# Reading a nanobody interface on a cysteine methyltransferase

The starting design is a nanobody modelled against a helical face and neighbouring loop of a Chloroflexota cysteine methyltransferase, possibly a single domain of that protein. Nothing here is measured experimentally: structures and binding effects alike are computational predictions.

Target: MNEQAASPELPLYERIYALVCQIPPGRVATYGQIANIVGGCSARLVGYAMAALRNMERPEVPWQRVINRSGKISIHDPIGKYHQRELLEQEGVYFDRNDQIDFKEFGWLGPP

Starting design: QVQLAESGGGLVQAGGSLRLSCAASGRTFSLAVMGWFRQAPGKERDFVAGISARSGRKYYADSVKGRFTITRDNYKNTLYLQMDSLKPEDTAVYYCKGVAVGENSYVYTDVWGQGTLVTVSS

Modelled complex:
């Protein structure tokens, strides 16, 4: 009994970045959502992959579109947090009075 | 390629005021967000205040709300921190920080200044 052939593997971080690049402008995904679709990684590892982009050779990866499951920006550094907010607001994303994003309005449904 | 330089630190008595400046210089870039942090001896670096370039939105740590005012002069590319009603616990090295953004909106670099010492005597 043969297992189904495994999909071609990219390095894990490259799979994360490829998926994040599919999030449209004005939509957001959670770290857990990305981790579940990619498989074989945790939401925290997705967070490390996003943080790795800061000094970047990867200008195409829209890291700002990944937030925590509470609908909030999780970056610890306040300046980095406000930067992500500015980027999302430029894409038309709205933060309510609790600094939360409504997933019903802005949530990404995943790849087609 | 962006450099930040703080000035305006010094010795001041409790209840007094001080104004810090942070001048940004360098090649073509924009500063999407700038802010102030401080580090007291033996403590971690703490956020003080921040300001966003596009929205102009200002952010303050609870410990300084109502006493400190952050402003930005985009023409001079200079960030200011007006510190009023100073307390001995405000004694720290104050650092300016910015997020420099190149021509691509997704490429950014954190930039820190060298710091300026503020001492508030009782």

Numbering runs sequentially along each chain, not by an antibody scheme. The binder's CDR1, CDR2 and framework cover target Pro78, Ile79, Tyr82 and His83, with CDR2 extending to Glu86, Glu89 and Gln90. CDR3 stretches from target Asp77 and Arg54 to the loop around Pro59.

Substitutions always refer to the binder. Each mutant is built from and compared with the working design, the best so far.

## Y59S/Y108R

Problem: What happens when two binder tyrosines become serine and arginine?

Solution: Y59S/Y108R underperforms badly in silico and cannot be placed reliably. In the working design, Tyr59 rests against target Tyr82, while Tyr108 contacts target Trp63 and His83 and hydrogen-bonds to target Arg54. Serine offers far less surface, and arginine would bring positive charge near Arg54. Either could hurt.

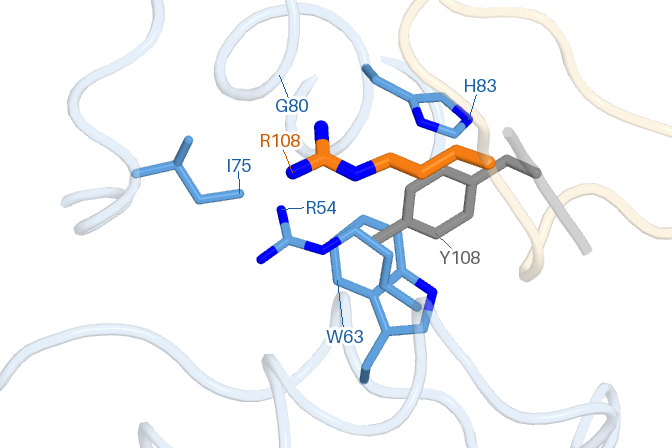
Y108R is shown with target Arg54, Trp63 and His83, with the old side chain gray, the new one orange and target residues blue. These views use one predicted model apiece and draw its polar contacts as dashes; a bond that most other predictions lack is treated as absent in the text.

## M34I/R54L

Problem: How do isoleucine in CDR1 and leucine in CDR2 fare?

Solution: M34I/R54L is predicted to bind much worse, with no dependable pose. Binder Met34 only grazes target Ile79, and binder Arg54 lies against target Gln90. Leucine may suit that polar area poorly, or branching at 34 may disturb the nanobody's core.

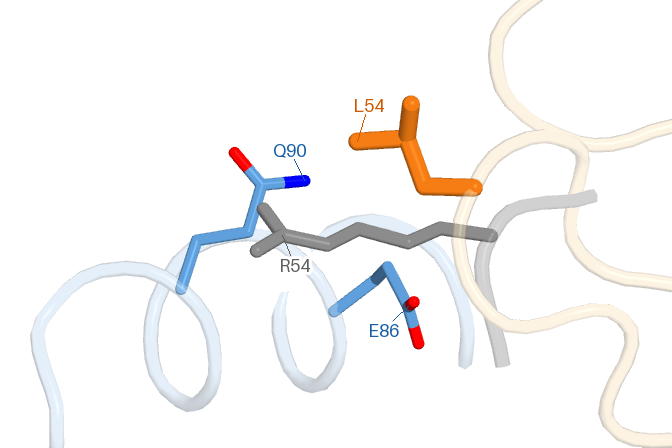
R54L appears beside target Glu86 and Gln90.

## V101A/Y108D

Problem: Can CDR3 take a smaller residue at 101 and an acid at 108?

Solution: V101A/Y108D underperforms in silico, and its placement is uncertain. Binder Val101 merely brushes target His83, so Tyr108 is the likelier loss. Aspartate could complement target Arg54 but cannot cover Trp63 and His83 as a ring does. Mutants with either charge at 108 have now lost.

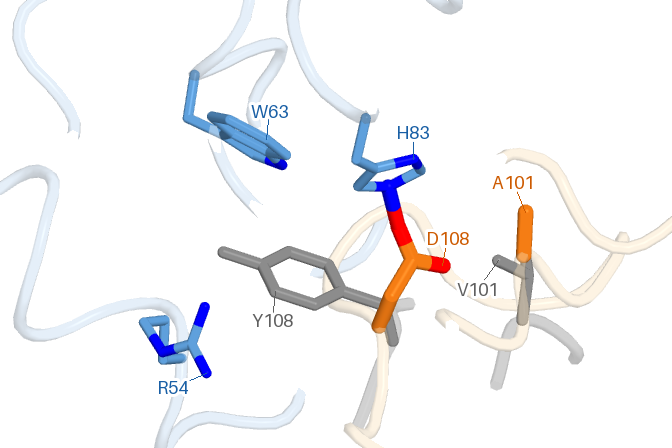
Y108D and V101A are drawn with target Arg54, Trp63 and His83.

## V33Y/G35T

Problem: What does extra bulk in CDR1 do?

Solution: Predicted binding is far worse for V33Y/G35T, and no reliable arrangement emerges. Binder Val33 nestles among target Ile79, Tyr82 and His83, with Gly35 just reaching Ile79. Larger side chains probably crowd this closely fitted patch.

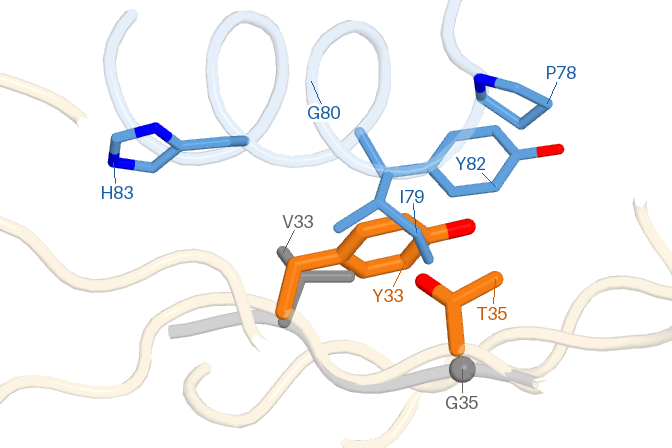
V33Y/G35T is laid onto the earlier design's pose, near target Ile79, Tyr82 and His83.

## A32S/V99I

Problem: What follows from adding a hydroxyl at 32 and a carbon at 99?

Solution: A32S/V99I strongly outperforms in silico and becomes the working design. Binder Ala32 hardly met target His83, whereas Ser32 lies against it and forms a hydrogen bond. Ile99 keeps valine's His83 contact and also reaches target Ile79. Elsewhere, binder Ser105 gains target Pro59, and Tyr106 gains Glu60 and Val61. Both substitutions plausibly refine the fit, though their shares cannot be separated.

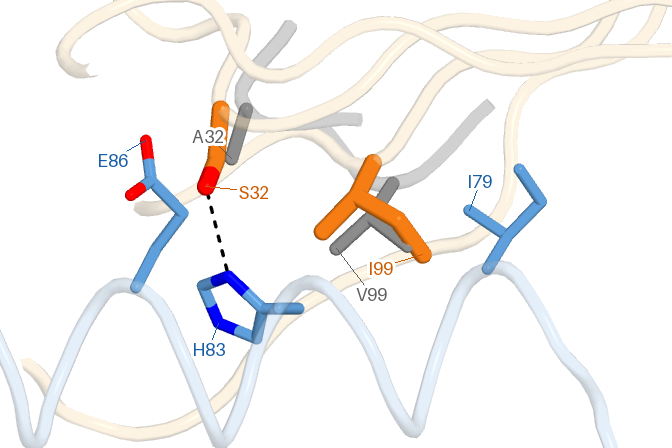
V99I and A32S appear with target Ile79, His83 and Glu86.

## R57E/I99T

Problem: How does a charge reversal in CDR2 combine with threonine in CDR3?

Solution: R57E/I99T is predicted to bind far worse and lacks a trustworthy pose. Binder Arg57 forms a salt bridge with target Glu89, although it also sits near Arg85. Glutamate would face Glu89 with like charge, while threonine would shrink the hydrophobic surface that Ile99 offers target Ile79 and His83.

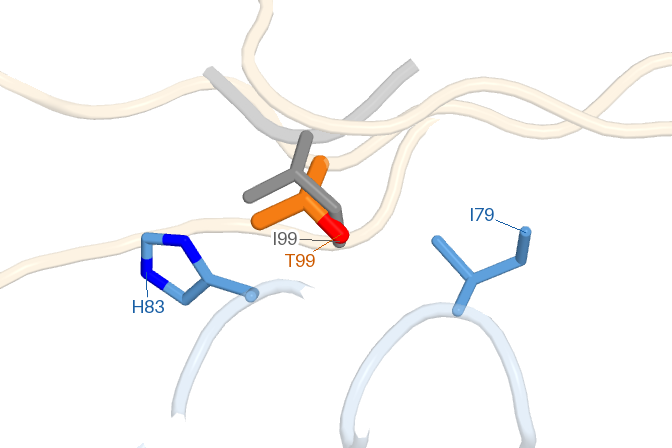
I99T is shown against target Ile79 and His83.

## V33A/S52G

Problem: What if binder positions 33 and 52 both shrink?

Solution: In silico, V33A/S52G underperforms. Ala33 retains target Tyr82 and His83 but loses Ile79, and Gly52 only skims target Glu86, which serine rested against. A backbone hydrogen bond to Glu86 shifts from binder Ser55 to Ala53. Thinner packing is a likely explanation.

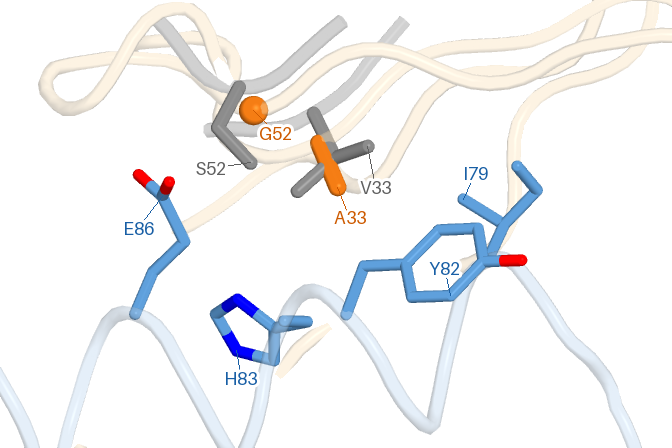
V33A/S52G is drawn with target Ile79, Tyr82, His83 and Glu86.

## R57K/Y59R

Problem: How does CDR2 respond to lysine at 57 and arginine at 59?

Solution: R57K/Y59R falls far behind in predicted binding, with its position unresolved. Lysine preserves the charge that pairs binder Arg57 with target Glu89, but has less reach. Arginine at 59 replaces the ring against target Tyr82 and may add repulsion from target Arg85.

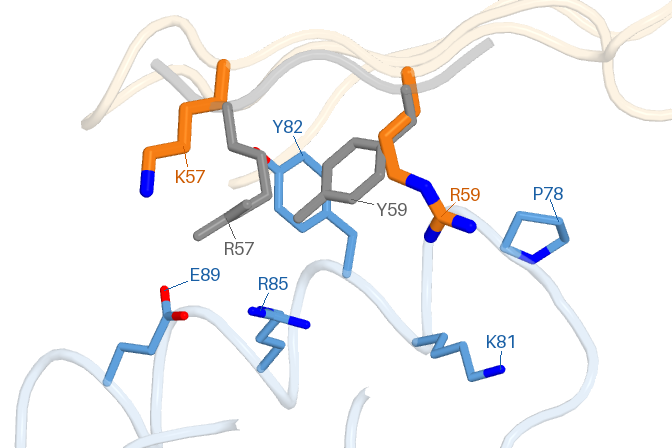
Y59R and R57K appear among target Tyr82, Arg85 and Glu89.

## S55V/Y59G

Problem: What do valine at 55 and glycine at 59 bring?

Solution: S55V/Y59G underperforms heavily in silico and finds no convincing pose. Binder Ser55 hydrogen-bonds to target Glu86 through both side chain and backbone, and valine lacks its hydroxyl. Glycine removes the entire side chain facing target Tyr82, adding to the suspicion that position 59 needs a ring.

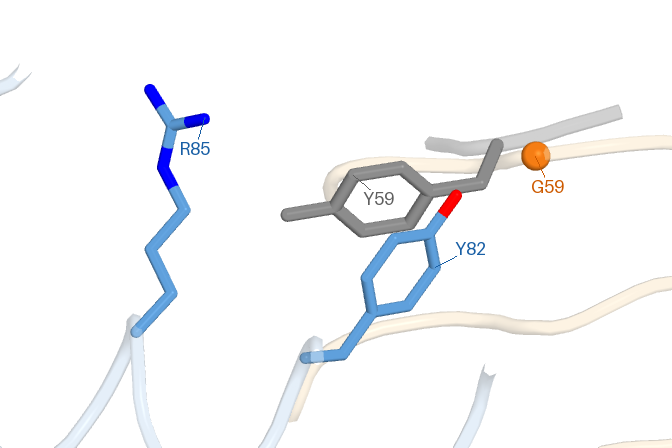
Y59G is shown near target Tyr82 and Arg85.

## Y106G/V107L

Problem: What happens when one CDR3 side chain disappears and its neighbour grows?

Solution: Y106G/V107L is predicted to bind worse. Binder Tyr106 spans target Glu60, Val61, Pro62 and Gln64 and hydrogen-bonds to Pro59, Trp63 and Arg65. Glycine keeps only the backbone bond to Trp63, and binder Ser105 loses Pro59. Leu107 meets target Leu53, Met56, Glu57 and Pro59 more fully than valine did, but apparently cannot compensate.

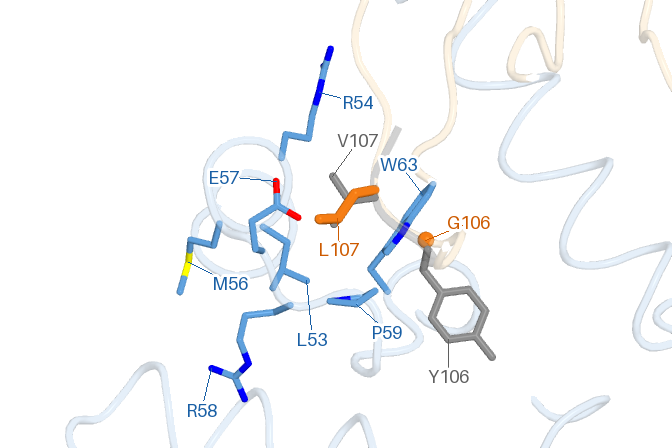
Y106G/V107L is drawn with target Leu53, Met56, Glu57, Pro59 and Trp63.

## G35K/K97P

Problem: Can the binder gain a lysine at 35 while trading the one at 97 for proline?

Solution: G35K/K97P does far worse in silico, leaving its placement in doubt. Binder Lys97 pairs with target Asp77 and leans on Ile79. Proline cannot form that salt bridge and may distort the base of CDR3. Lysine at 35, like threonine earlier, may lack room beside Ile79.

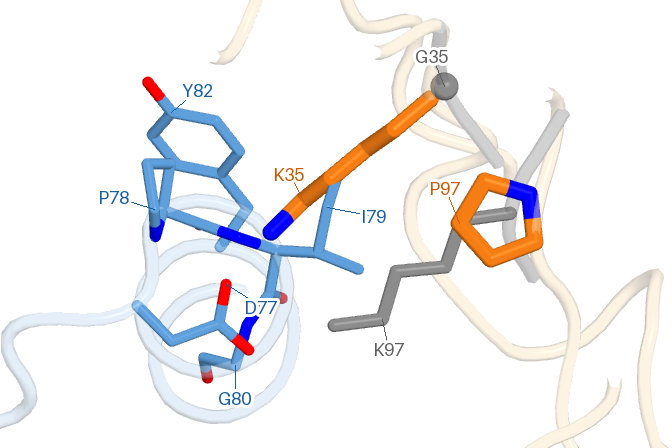
G35K/K97P is laid onto the earlier design's pose, near target Asp77, Ile79 and Tyr82.

## R57K/Y59A

Problem: How does lysine at 57 fare alongside alanine at 59?

Solution: Predicted binding is much worse for R57K/Y59A, which has no settled pose. Alanine cannot cover target Tyr82 as binder Tyr59 does, and lysine may reach target Glu89 less well than arginine. R57K has only appeared with loss of that ring, so its own effect remains unknown.

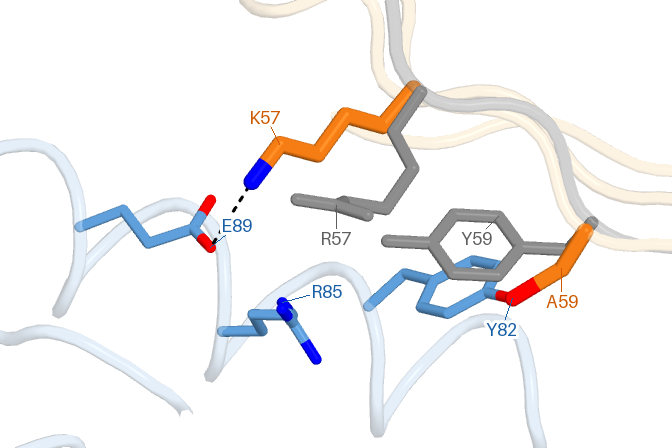
R57K/Y59A appears with target Tyr82, Arg85 and Glu89.

## S55Y/D110N

Problem: What comes of a ring at 55 and a neutral amide at 110?

Solution: S55Y/D110N performs about equally in silico, so the working design stays. Tyr55 loses serine's side-chain bond to target Glu86, but keeps the backbone bond and lies along Glu86 and Glu89. Asn110 gives up a salt bridge to target Arg54 while removing a like charge near target Asp77. Gains and losses may cancel.

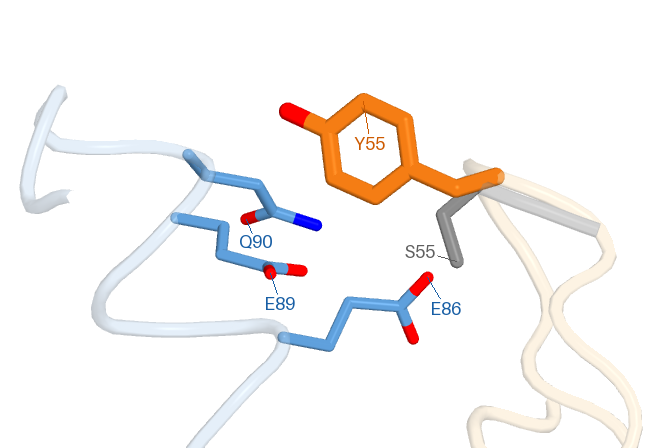
S55Y is shown beside target Glu86, Glu89 and Gln90.

## S32T/S52H

Problem: What if two binder serines become threonine and histidine?

Solution: S32T/S52H underperforms by a wide margin in silico and cannot be positioned with confidence. Threonine retains a hydroxyl, but its methyl could disturb Ser32's bond to target His83. Histidine may be too bulky where Ser52 meets target Glu86.

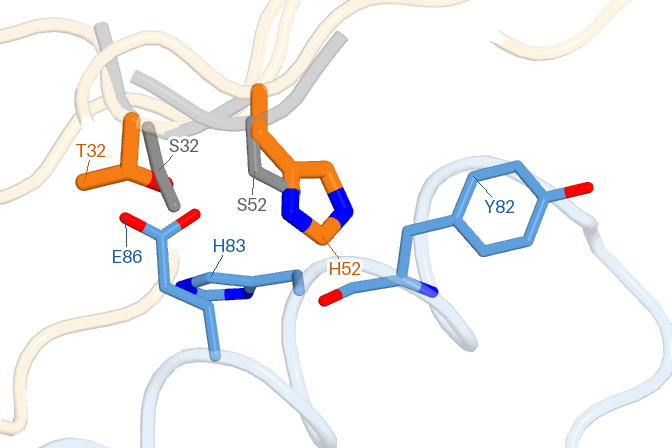
S52H and S32T are drawn with target Tyr82, His83 and Glu86.

## S32K/S55Q

Problem: How do long polar side chains behave at 32 and 55?

Solution: S32K/S55Q is predicted to bind much worse. Lys32 still touches target His83 but loses the hydrogen bond, and Gln55 gives up serine's bonds to target Glu86. Binder Ser52 loses Glu86 too. In CDR3, Ser105 leaves target Pro59, Tyr106 trades its backbone bond to Pro59 for simple contact, and Val107 gains target Glu57. The lost hydrogen bonds probably outweigh these additions.

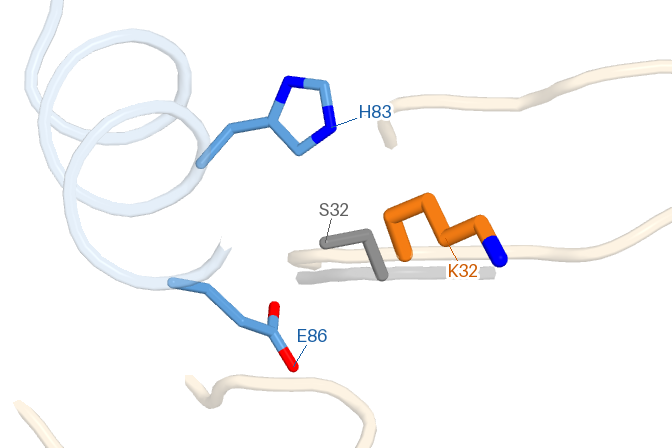
S32K appears with target His83 and Glu86.

## S52V/Y59F

Problem: What happens when two CDR2 positions give up their hydroxyls?

Solution: S52V/Y59F outperforms in silico and is carried forward. Val52 keeps target Glu86 and adds Tyr82. Phe59 retains the Tyr82 contact and also reaches target Pro78 and Ile79. Binder Phe47 shifts from Tyr82 to Ile79, Arg57 gains Tyr82, and Ser55 loses its backbone bond to Glu86. Broader hydrophobic packing plausibly explains the gain, suggesting that the ring at 59 matters more than its hydroxyl.

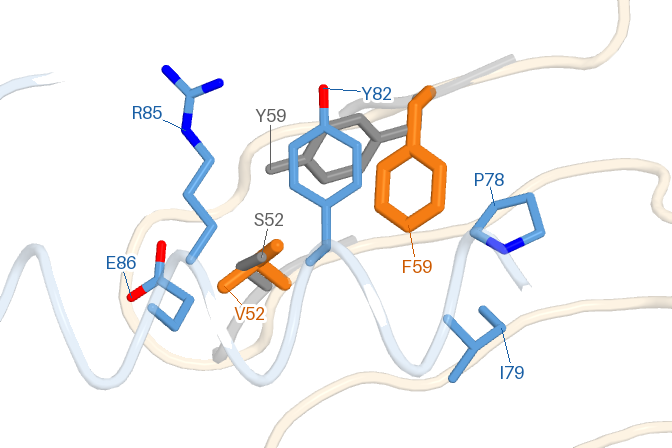
Y59F and S52V are shown with target Pro78, Ile79, Tyr82 and Glu86.

## G102Y/V107F

Problem: How does CDR3 respond to two added aromatic rings?

Solution: G102Y/V107F is predicted to bind better and becomes the working design. Binder Val107 only brushed the area around target Leu53 and Pro59, whereas Phe107 settles against target Arg54, where a ring can suit arginine's flat, charged end. Binder Arg54 also gains contact with target Glu86. Neither glycine nor tyrosine at 102 touches the target steadily, so contacts do not explain any contribution from it.

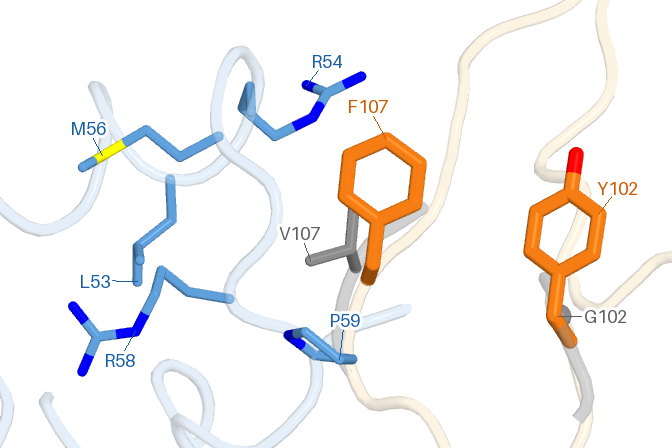
V107F and G102Y appear with target Leu53, Arg54, Met56 and Pro59.

## The resulting design

The best design combines A32S/S52V/Y59F/V99I/G102Y/V107F. It far outperforms the start in silico, and its interface is predicted with confidence.

Final design: QVQLAESGGGLVQAGGSLRLSCAASGRTFSLSVMGWFRQAPGKERDFVAGIVARSGRKFYADSVKGRFTITRDNYKNTLYLQMDSLKPEDTAVYYCKGIAVYENSYFYTDVWGQGTLVTVSS

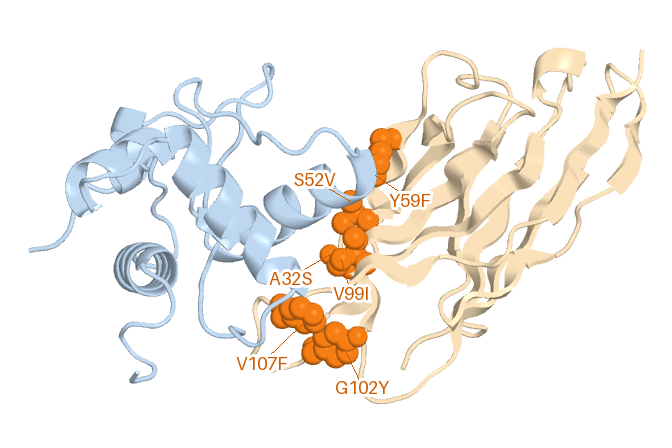
The whole final complex shows the target in pale blue, the binder in pale orange and side chains that differ from the start as orange spheres.

## What this target wants

The predictions favor close hydrophobic coverage of target Pro78, Ile79, Tyr82 and His83: compact branched residues at binder 33, 52 and 99, and phenylalanines at 37, 47 and 59. A small hydrogen-bonding serine at 32 suits His83. In CDR3, they favor aromatic rings, with Tyr106 along the target's Pro59 loop, Phe107 against target Arg54, and Tyr108 across Arg54, Trp63 and His83.

Around this centre, the best model pairs binder Arg54 with target Glu86, Arg57 with Glu89, and Lys97 with Asp77. Binder Asp110 pairs with target Arg54, though it appears replaceable alongside S55Y.

Substitutions were tested in pairs, so single-position rules remain inferences. With that caution, the predictions disfavor removing the rings at 59, 106 or 108, enlarging Ser32 or Gly35, moving away from valine's size at 33, placing histidine or glycine at 52, and removing the positive charges at binder 54, 57 or 97.